# Minibinder variants against a Draconibacterium molybdenum cofactor carrier

Target sequence: MTKNKIQIPCQKLISGGQTGVDRAVLDACLNYSFPCGGWCPKNRKAEDGKIAAKYPLKELPEEDYAARTHRNVTDSDGTLILVSEDLTGGTLLTQQFAQKLKKPLRIVRTDTNPSHLIPWLILNNINTLNVAGPRESEWTDAYPRTYRFITELIVKIKSSASAMLP

Starting binder, 68 residues: LSKPVKDMTESERIDEFDKVDQVLAKIFLKYFYGFLRNGNYEKAFKFYEFYRGIMKSVIKFFGLEGLS

Predicted structure:
């Protein structure tokens, strides 16, 4: 790794736009003016209805959540899965896709300090990070726990970029 | 460790890995950025490579190679 210029460890977060973890990621990014995006199912399908237009998501031709999940893993440099305790349902599928595609993968609890992710982002050259985790119906308070974790992560990413300036 | 890694579930191994990772990450951030801030890019890169090796060993110790 040779650097002639200032390098920012991570410059974009993506998710699938679902309730819970996915939505909190996008809201945290928008509130902190951090680049975000990702793929959502056809018609912007989510368990709470149609995903609002303000979220900068691209639609797949399928309404299938698994296809959307696979595409977000594929179109990212690495995947972060946020859990409360154990892997379940769709988060297990995300893990399986990342492992099969040989993409960098971390699984962390939202009650941990996100600053320990910065070396992982640097070591794996992650510019676009896919963030996955349970929908709100699968984990009560997934949204507020994720929102706090991701806003803290965004702040750390920004402060790490400042530390790399000459 | 409270018990041998071989007796842990994957969830338990992830939790123990995270405790170690939090300590190692603080060390990484201190020295890597310390070298960068001082313009010592050669030492920063050597430290980066050393840290990468340490992390590979820790990941292997916890049997978490699939989560690299």
């Amino acid at each position: 790794m040779t650097k002639n210029k200032i390098q920012i460890p991570c410059q974009k977060l993506i998710s699938g736009g679902q309730t819970g973890v996915d939505r909190a990621v996008l809201d945290a990014c928008l509130n902190y003016s951090f680049p975000c995006g990702g793929w959502c199912p056809k018609n912007r399908k989510a368990e709470d209805g149609k995903i609002a237009a303000k979220y900068p998501l691209k639609e797949l031709p399928e309404e299938d959540y698994a296809a959307r999940t696979h595409r977000n893993v594929t179109d990212s440099d690495g995947t972060l899965i946020l859990v409360s305790e154990d892997l379940t349902g769709g988060t297990l599928l995300t893990q399986q896709f990342a492992q099969k595609l040989k993409k960098p993968l971390r699984i962390v609890r939202t009650d941990t300090n996100p600053s320990h992710l910065i070396p992982w982002l640097i070591l794996n050259n992650i510019n676009t990070l896919n963030v996955a985790g349970p929908r709100e119906s699968e984990w009560t308070d997934a949204y507020p726990r994720t929102y706090r974790f991701i806003t803290e992560l965004i702040v750390k990413i920004k402060s790490s970029a400042s530390a790399m300036l000459p | 460790l409270s018990k041998p890694v071989k007796d842990m579930t994957e969830s338990e191994r992830i939790d123990e890995f995270d405790k170690v990772d939090q300590v190692l990450a603080k060390i990484f951030l201190k020295y890597f950025y310390g070298f960068l801030r001082n313009g010592n890019y050669e030492k920063a890169f050597k430290f980066y490579e050393f840290y990468r090796g340490i992390m590979k060993s820790v990941i292997k110790f916890f049997g978490l190679e699939g989560l690299s």

The site on the molybdenum cofactor carrier combined a strand bearing Leu105, Arg106 and Ile107 with a helical face bearing His116, Ile118, Pro119, Ile122 and Leu123. The binder's first helix lay across both and reached target Met164, while its second helix and tail added further contacts.

All structures and binding effects described here were computed, not measured. Each round mutated the template, meaning the best design so far, and was compared with it.

## The second helix and the hydrophobic face

Round 1 changed phenylalanine 45 to tyrosine in the binder's second helix, where the ring had rested against target Met1. By the model, the variant was far less likely to bind. It had no reliable pose to inspect, though the added hydroxyl may have been poorly suited to a nonpolar spot.

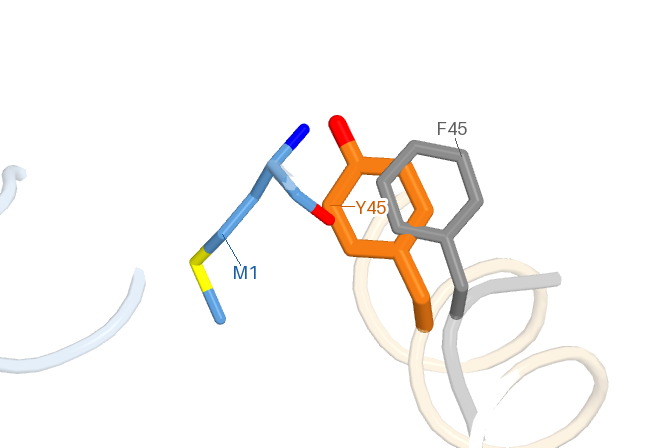
Phenylalanine 45 (gray) to tyrosine (orange), overlaid on the template's pose, with target Met1 (blue). These views use one predicted model apiece and draw its polar contacts as dashes; some don't hold up in repeat predictions, and the text doesn't count them.

Round 2 combined phenylalanine 32 to valine, in the first helix, with phenylalanine 45 to histidine. The former ring had grazed target Ile122, and the latter had met Met1. Predicted binding became far less likely, and the starting design stayed. No dependable pose emerged, and neither mutation could be blamed alone.

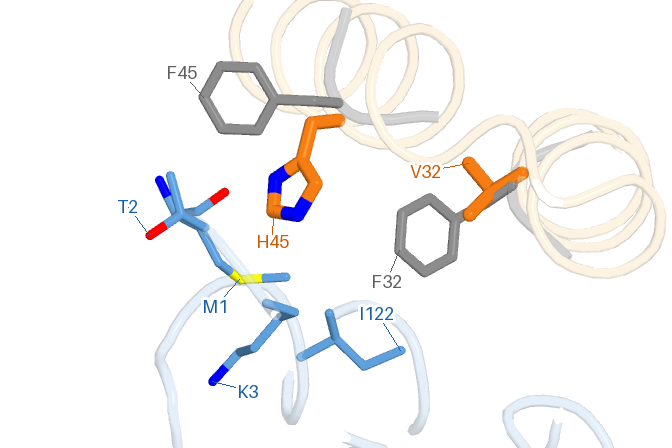
Phenylalanine 32 to valine and phenylalanine 45 to histidine, overlaid on the template's pose, with target Met1, Thr2, Lys3 and Ile122.

Round 3 mutated tyrosine 48 to lysine, replacing a second-helix ring that lay against target Ile122 and Leu123. The model rated this design far more likely to bind, and it became the template. Lys48 kept the Leu123 contact, while binder Phe17, Phe32 and Leu36 gained packing against target Arg106, Ile122 and Ile6, respectively. A slimmer, flexible side chain may have let the first helix settle closer.

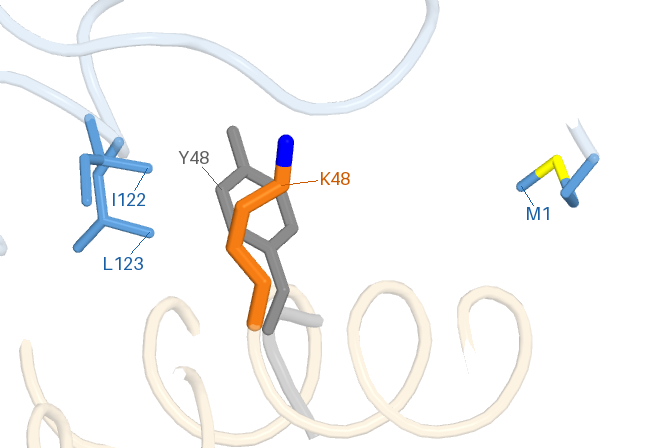
Tyrosine 48 to lysine, with target Met1, Ile122 and Leu123.

## The first helix on the target's helices

In round 4, phenylalanine 28 to tryptophan enlarged a ring that sat on target Pro119 and Ile122. The computed likelihood of binding hardly moved, so Phe28 stayed. Tryptophan also reached target Leu123, and hydrogen bonds appeared elsewhere, but binder Leu29 and Tyr33 lost contact with target Ile118 and Met164, respectively. Gains and losses plausibly cancelled.

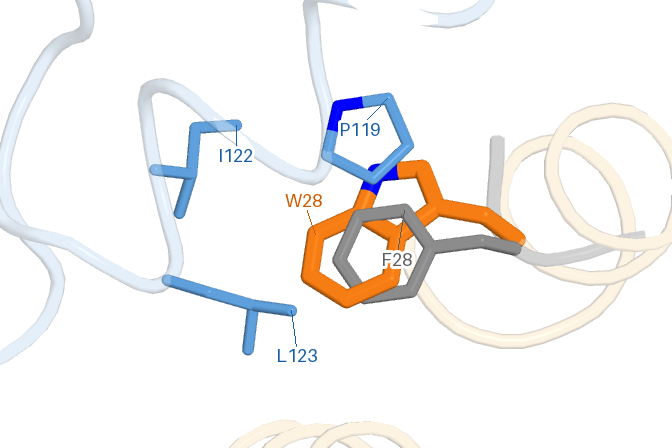
Phenylalanine 28 to tryptophan, with target Pro119, Ile122 and Leu123.

Round 5 paired leucine 29 to phenylalanine with tyrosine 33 to phenylalanine. The leucine had touched target Ile118 and Pro119, and the tyrosine Ser160, Ala163 and Met164. Binding was more likely by the model, and both mutations were carried forward.

Phe29 lay against target Ser115, Ile118 and Lys156, Phe33 kept the tyrosine's partners, and binder Leu36 lost target Ile6. Broader coverage at 29 or a less polar ring at 33 could have suited this largely hydrophobic surface, but their effects were not separated.

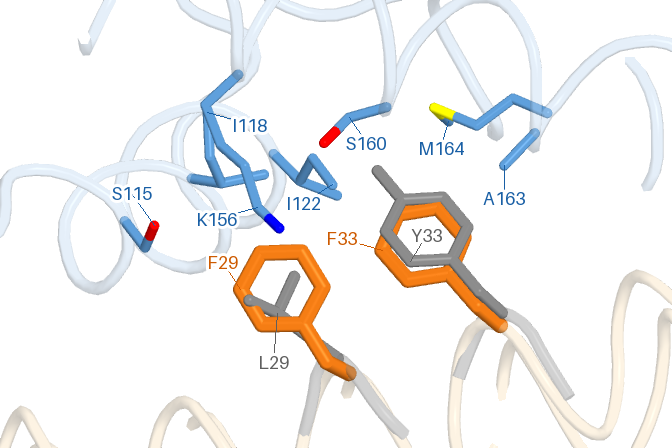
Leucine 29 and tyrosine 33 to phenylalanine, with target Ser115, Ile118, Lys156, Ser160, Ala163 and Met164.

## Around the edges of the helical face

Round 6 took tyrosine 51 to histidine, at a second-helix position covering target Pro119 and Leu123. The variant was about as likely to bind in the model and was not kept. Histidine only brushed those residues, while binder Asp18 gained a salt bridge to target Arg106, perhaps offsetting the looser packing.

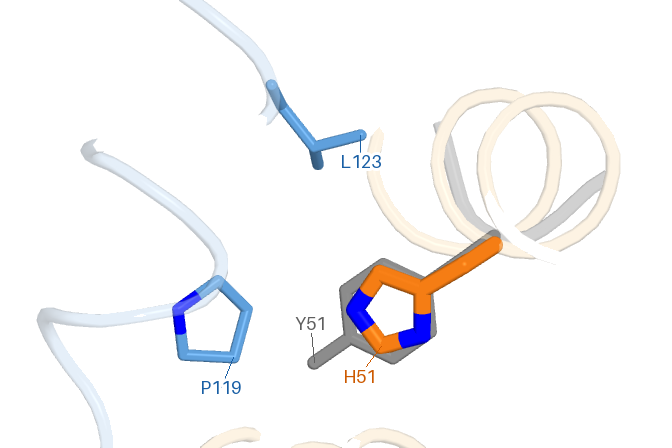
Tyrosine 51 to histidine, with target Pro119 and Leu123.

Round 7 changed glutamine 22 to phenylalanine. This first-helix amide had hydrogen-bonded to target His116 and the backbone of Asn113. The model found binding no more or less likely, and glutamine remained. The ring leaned on the same two residues, suggesting that packing could substitute for the hydrogen bonds.

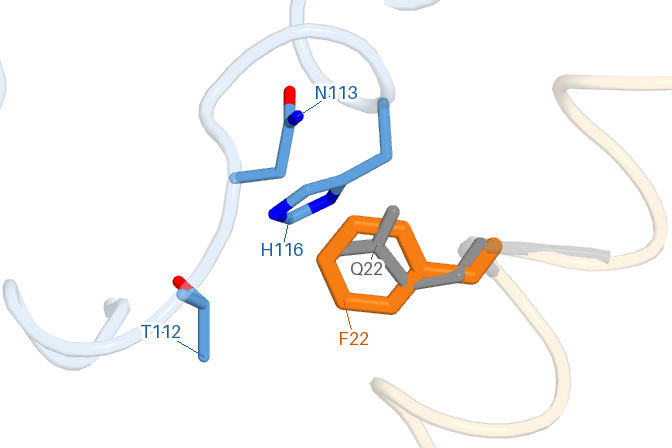
Glutamine 22 to phenylalanine, with target Thr112, Asn113 and His116.

Round 8 tried phenylalanine 45 to leucine, where the template's ring only skimmed target Lys5. The predicted chance of binding held steady, and the template stood. Leucine packed against target Ile6. Set beside tyrosine and histidine, this suggested that nonpolar character mattered more than a ring, although those were tested on an earlier template.

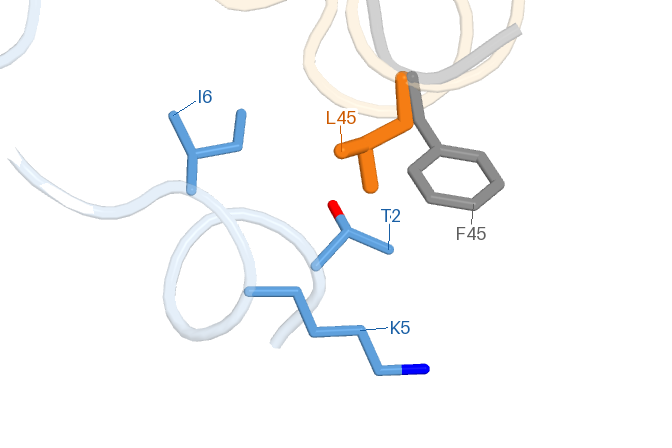
Phenylalanine 45 to leucine, with target Thr2, Lys5 and Ile6.

In round 9, methionine 55 to glutamine altered a second-helix residue in faint contact with target Arg106. Modelled binding was about equally likely, so methionine stayed. Glutamine lightly touched target Arg106 and Leu123, and binder Ser68 lost its backbone hydrogen bond to target Trp120. Position 55 was probably too peripheral to matter much.

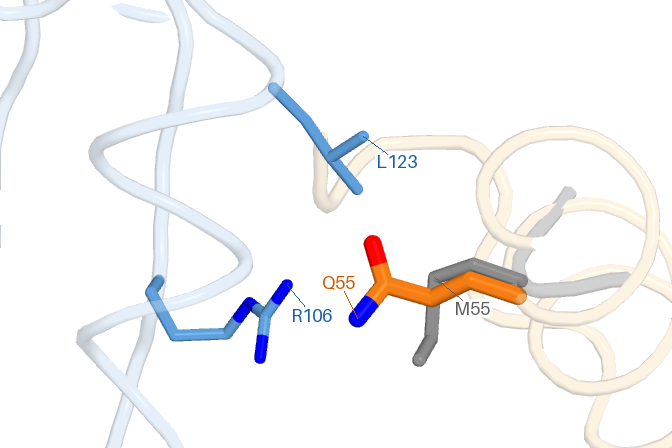
Methionine 55 to glutamine, with target Arg106 and Leu123.

## The target's strand and its neighbours

Round 10 mutated serine 68 to threonine at the binder's tail, whose backbone had hydrogen-bonded to target Trp120 and the Leu105 backbone. This left the computed chance of binding much the same, and it was not adopted. Threonine traded those bonds for packing on target Arg106. Binder Ile14, Phe17 and Leu67 lost strand contacts, possibly balanced by a salt bridge from binder Asp18 to target Arg106 and a hydrogen bond from binder Lys48 to the target's Lys5 backbone.

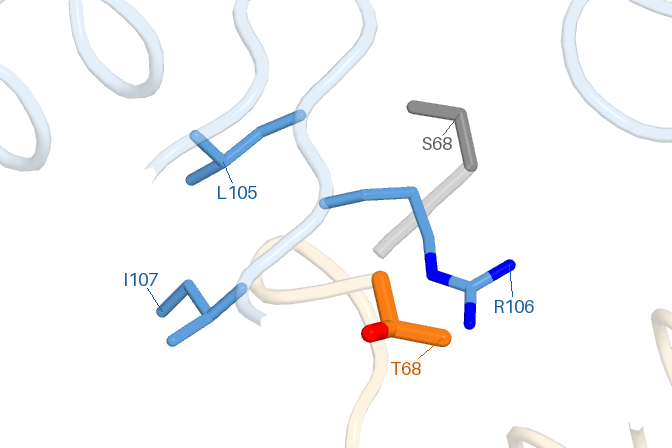
Serine 68 to threonine, with the old binder overlaid on the new pose beside target Leu105, Arg106 and Ile107.

Round 11 changed leucine 67 to phenylalanine, where the tail lay along target Leu105, Arg106 and Ile107. The model judged the two designs similarly likely to bind, and leucine stayed. The ring lost the Leu105 contact, and binder Asp21 lost its salt bridge to target Arg106. Extra bulk apparently offered nothing here.

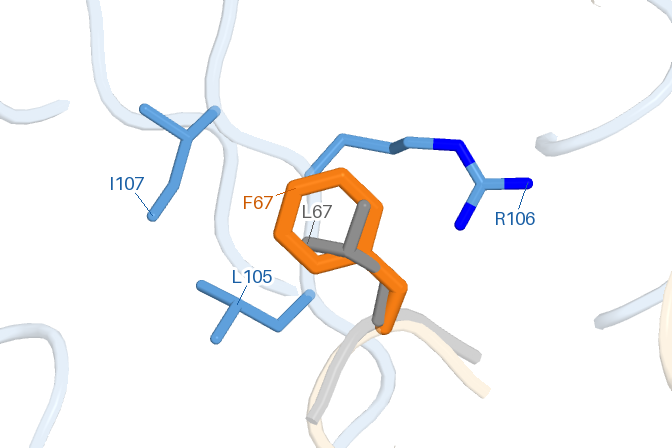
Leucine 67 to phenylalanine, with target Leu105, Arg106 and Ile107.

Round 12 took aspartate 18 to asparagine in the first helix, where the template's acid only grazed target His116. The design came out more likely to bind by the model and became the template. Asn18 hydrogen-bonded to the backbone of target Ile107, although binder Ser11 lost its hydrogen bond to target Arg109 and binder Asp21 its salt bridge to target Arg106. Unlike a carboxylate, an amide can donate a hydrogen bond, which may explain its fit against the strand.

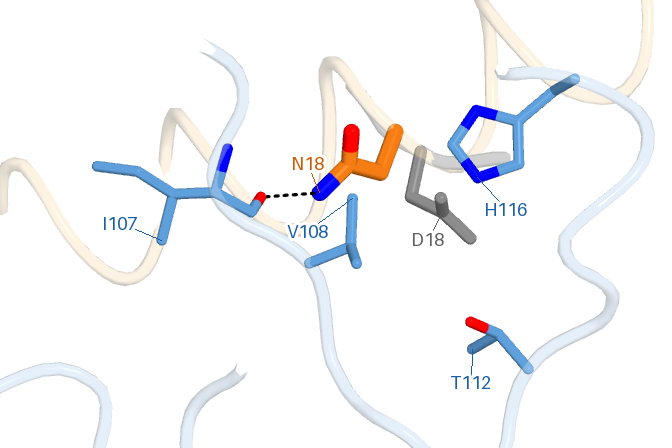
Aspartate 18 to asparagine, with target Ile107, Val108, Thr112 and His116.

In round 13, tyrosine 51 to arginine replaced the ring on target Pro119 and Leu123. Binding became far less likely in the model, and the mutation was dropped. No trustworthy pose was available. Since histidine had been tolerated, this nonpolar patch may accept a ring more readily than a long, charged chain.

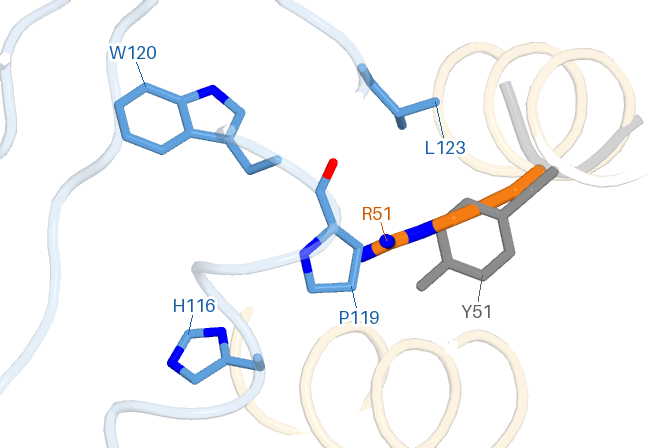
Tyrosine 51 to arginine, overlaid on the template's pose, with target His116, Pro119, Trp120 and Leu123.

Round 14 changed serine 68 to glutamate, where the binder's backbone now hydrogen-bonded to target Arg106 and Trp120. The predicted likelihood of binding was essentially unchanged, and serine remained. Glutamate kept only the Trp120 bond. As with threonine, side-chain identity seemed to count for little at the chain's end.

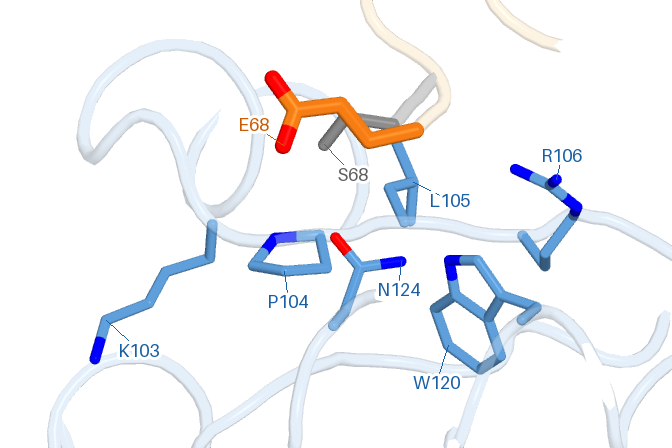
Serine 68 to glutamate, with target Lys103, Arg106, Trp120 and Asn124.

Round 15 mutated leucine 67 to methionine, at a contact with target Leu105 and Ile107. By the model, binding was about as likely as before, so the template stood. Methionine touched target Leu105 and Arg106, with a backbone hydrogen bond to the latter, and binder Glu10 gained one to target Gln95. The position appeared to accept several hydrophobic shapes.

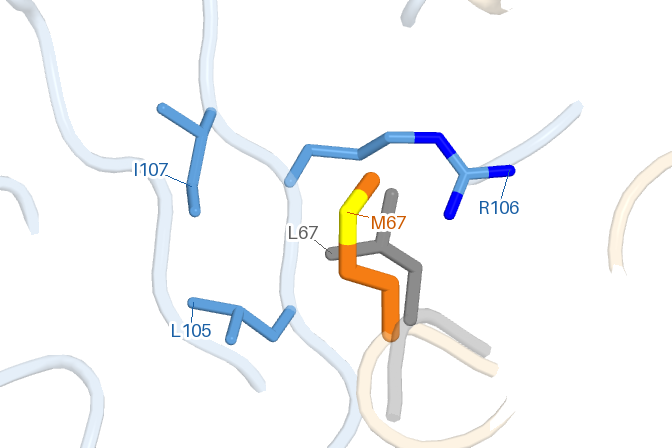
Leucine 67 to methionine, with target Leu105, Arg106 and Ile107.

Round 16 combined asparagine 18 to histidine with alanine 44 to methionine. The asparagine had bonded to the target's Ile107 backbone, while the second-helix alanine had no consistent partner. The model found the pair less likely to bind, and neither was kept.

His18 gave up the backbone bond to rest on target Thr112 and His116, and Met44 reached target Ile6. Binder Gln22 lost its hydrogen bond to target His116, binder Phe33 left target Ser160, and binder Ser68 gained a backbone bond to target Leu105. Losing the amide was a plausible cause, but the methionine could not be excluded.

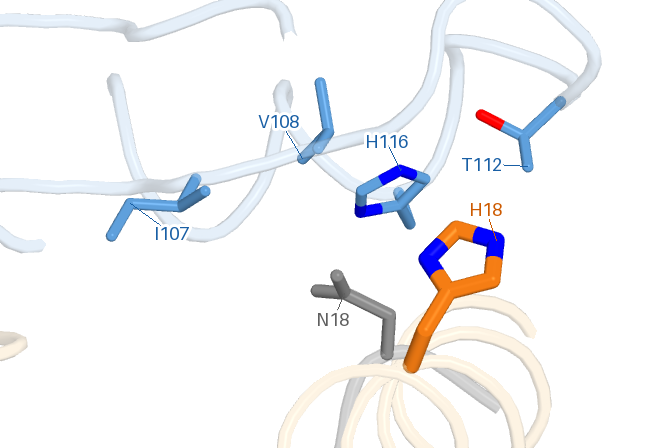
Asparagine 18 to histidine, with target Ile107, Val108, Thr112 and His116.

## The whole interface

The best design came from round 12 and carried Asn18, Phe29, Phe33 and Lys48. By the model, it was far more likely to bind than the start, and its interface was confidently predicted.

Final sequence: LSKPVKDMTESERIDEFNKVDQVLAKIFFKYFFGFLRNGNYEKAFKFKEFYRGIMKSVIKFFGLEGLS

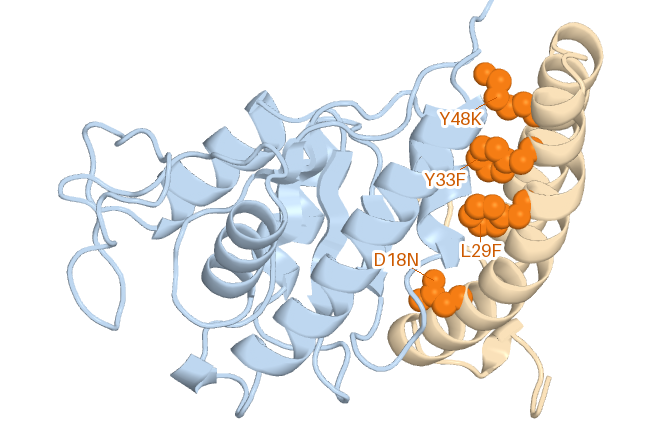
The final complex, with the target pale blue, the binder pale orange and the mutated side chains as orange spheres.

The predictions favored a hydrophobic first-helix face, with binder Phe28, Phe29, Phe32 and Phe33 covering the target from Ile118, Pro119 and Ile122 to Met164. They preferred a neutral amide at binder position 18, facing the target's Ile107 backbone. Beside target Leu123, they favored lysine over tyrosine at binder position 48 and a ring at 51. A nonpolar side chain suited 45 and 67, while 22, 55 and 68 tolerated the substitutions tried. The clearest things to avoid were tyrosine at 45 and arginine at 51. Valine at 32 with histidine at 45, and histidine at 18 with methionine at 44, were disfavored as pairs.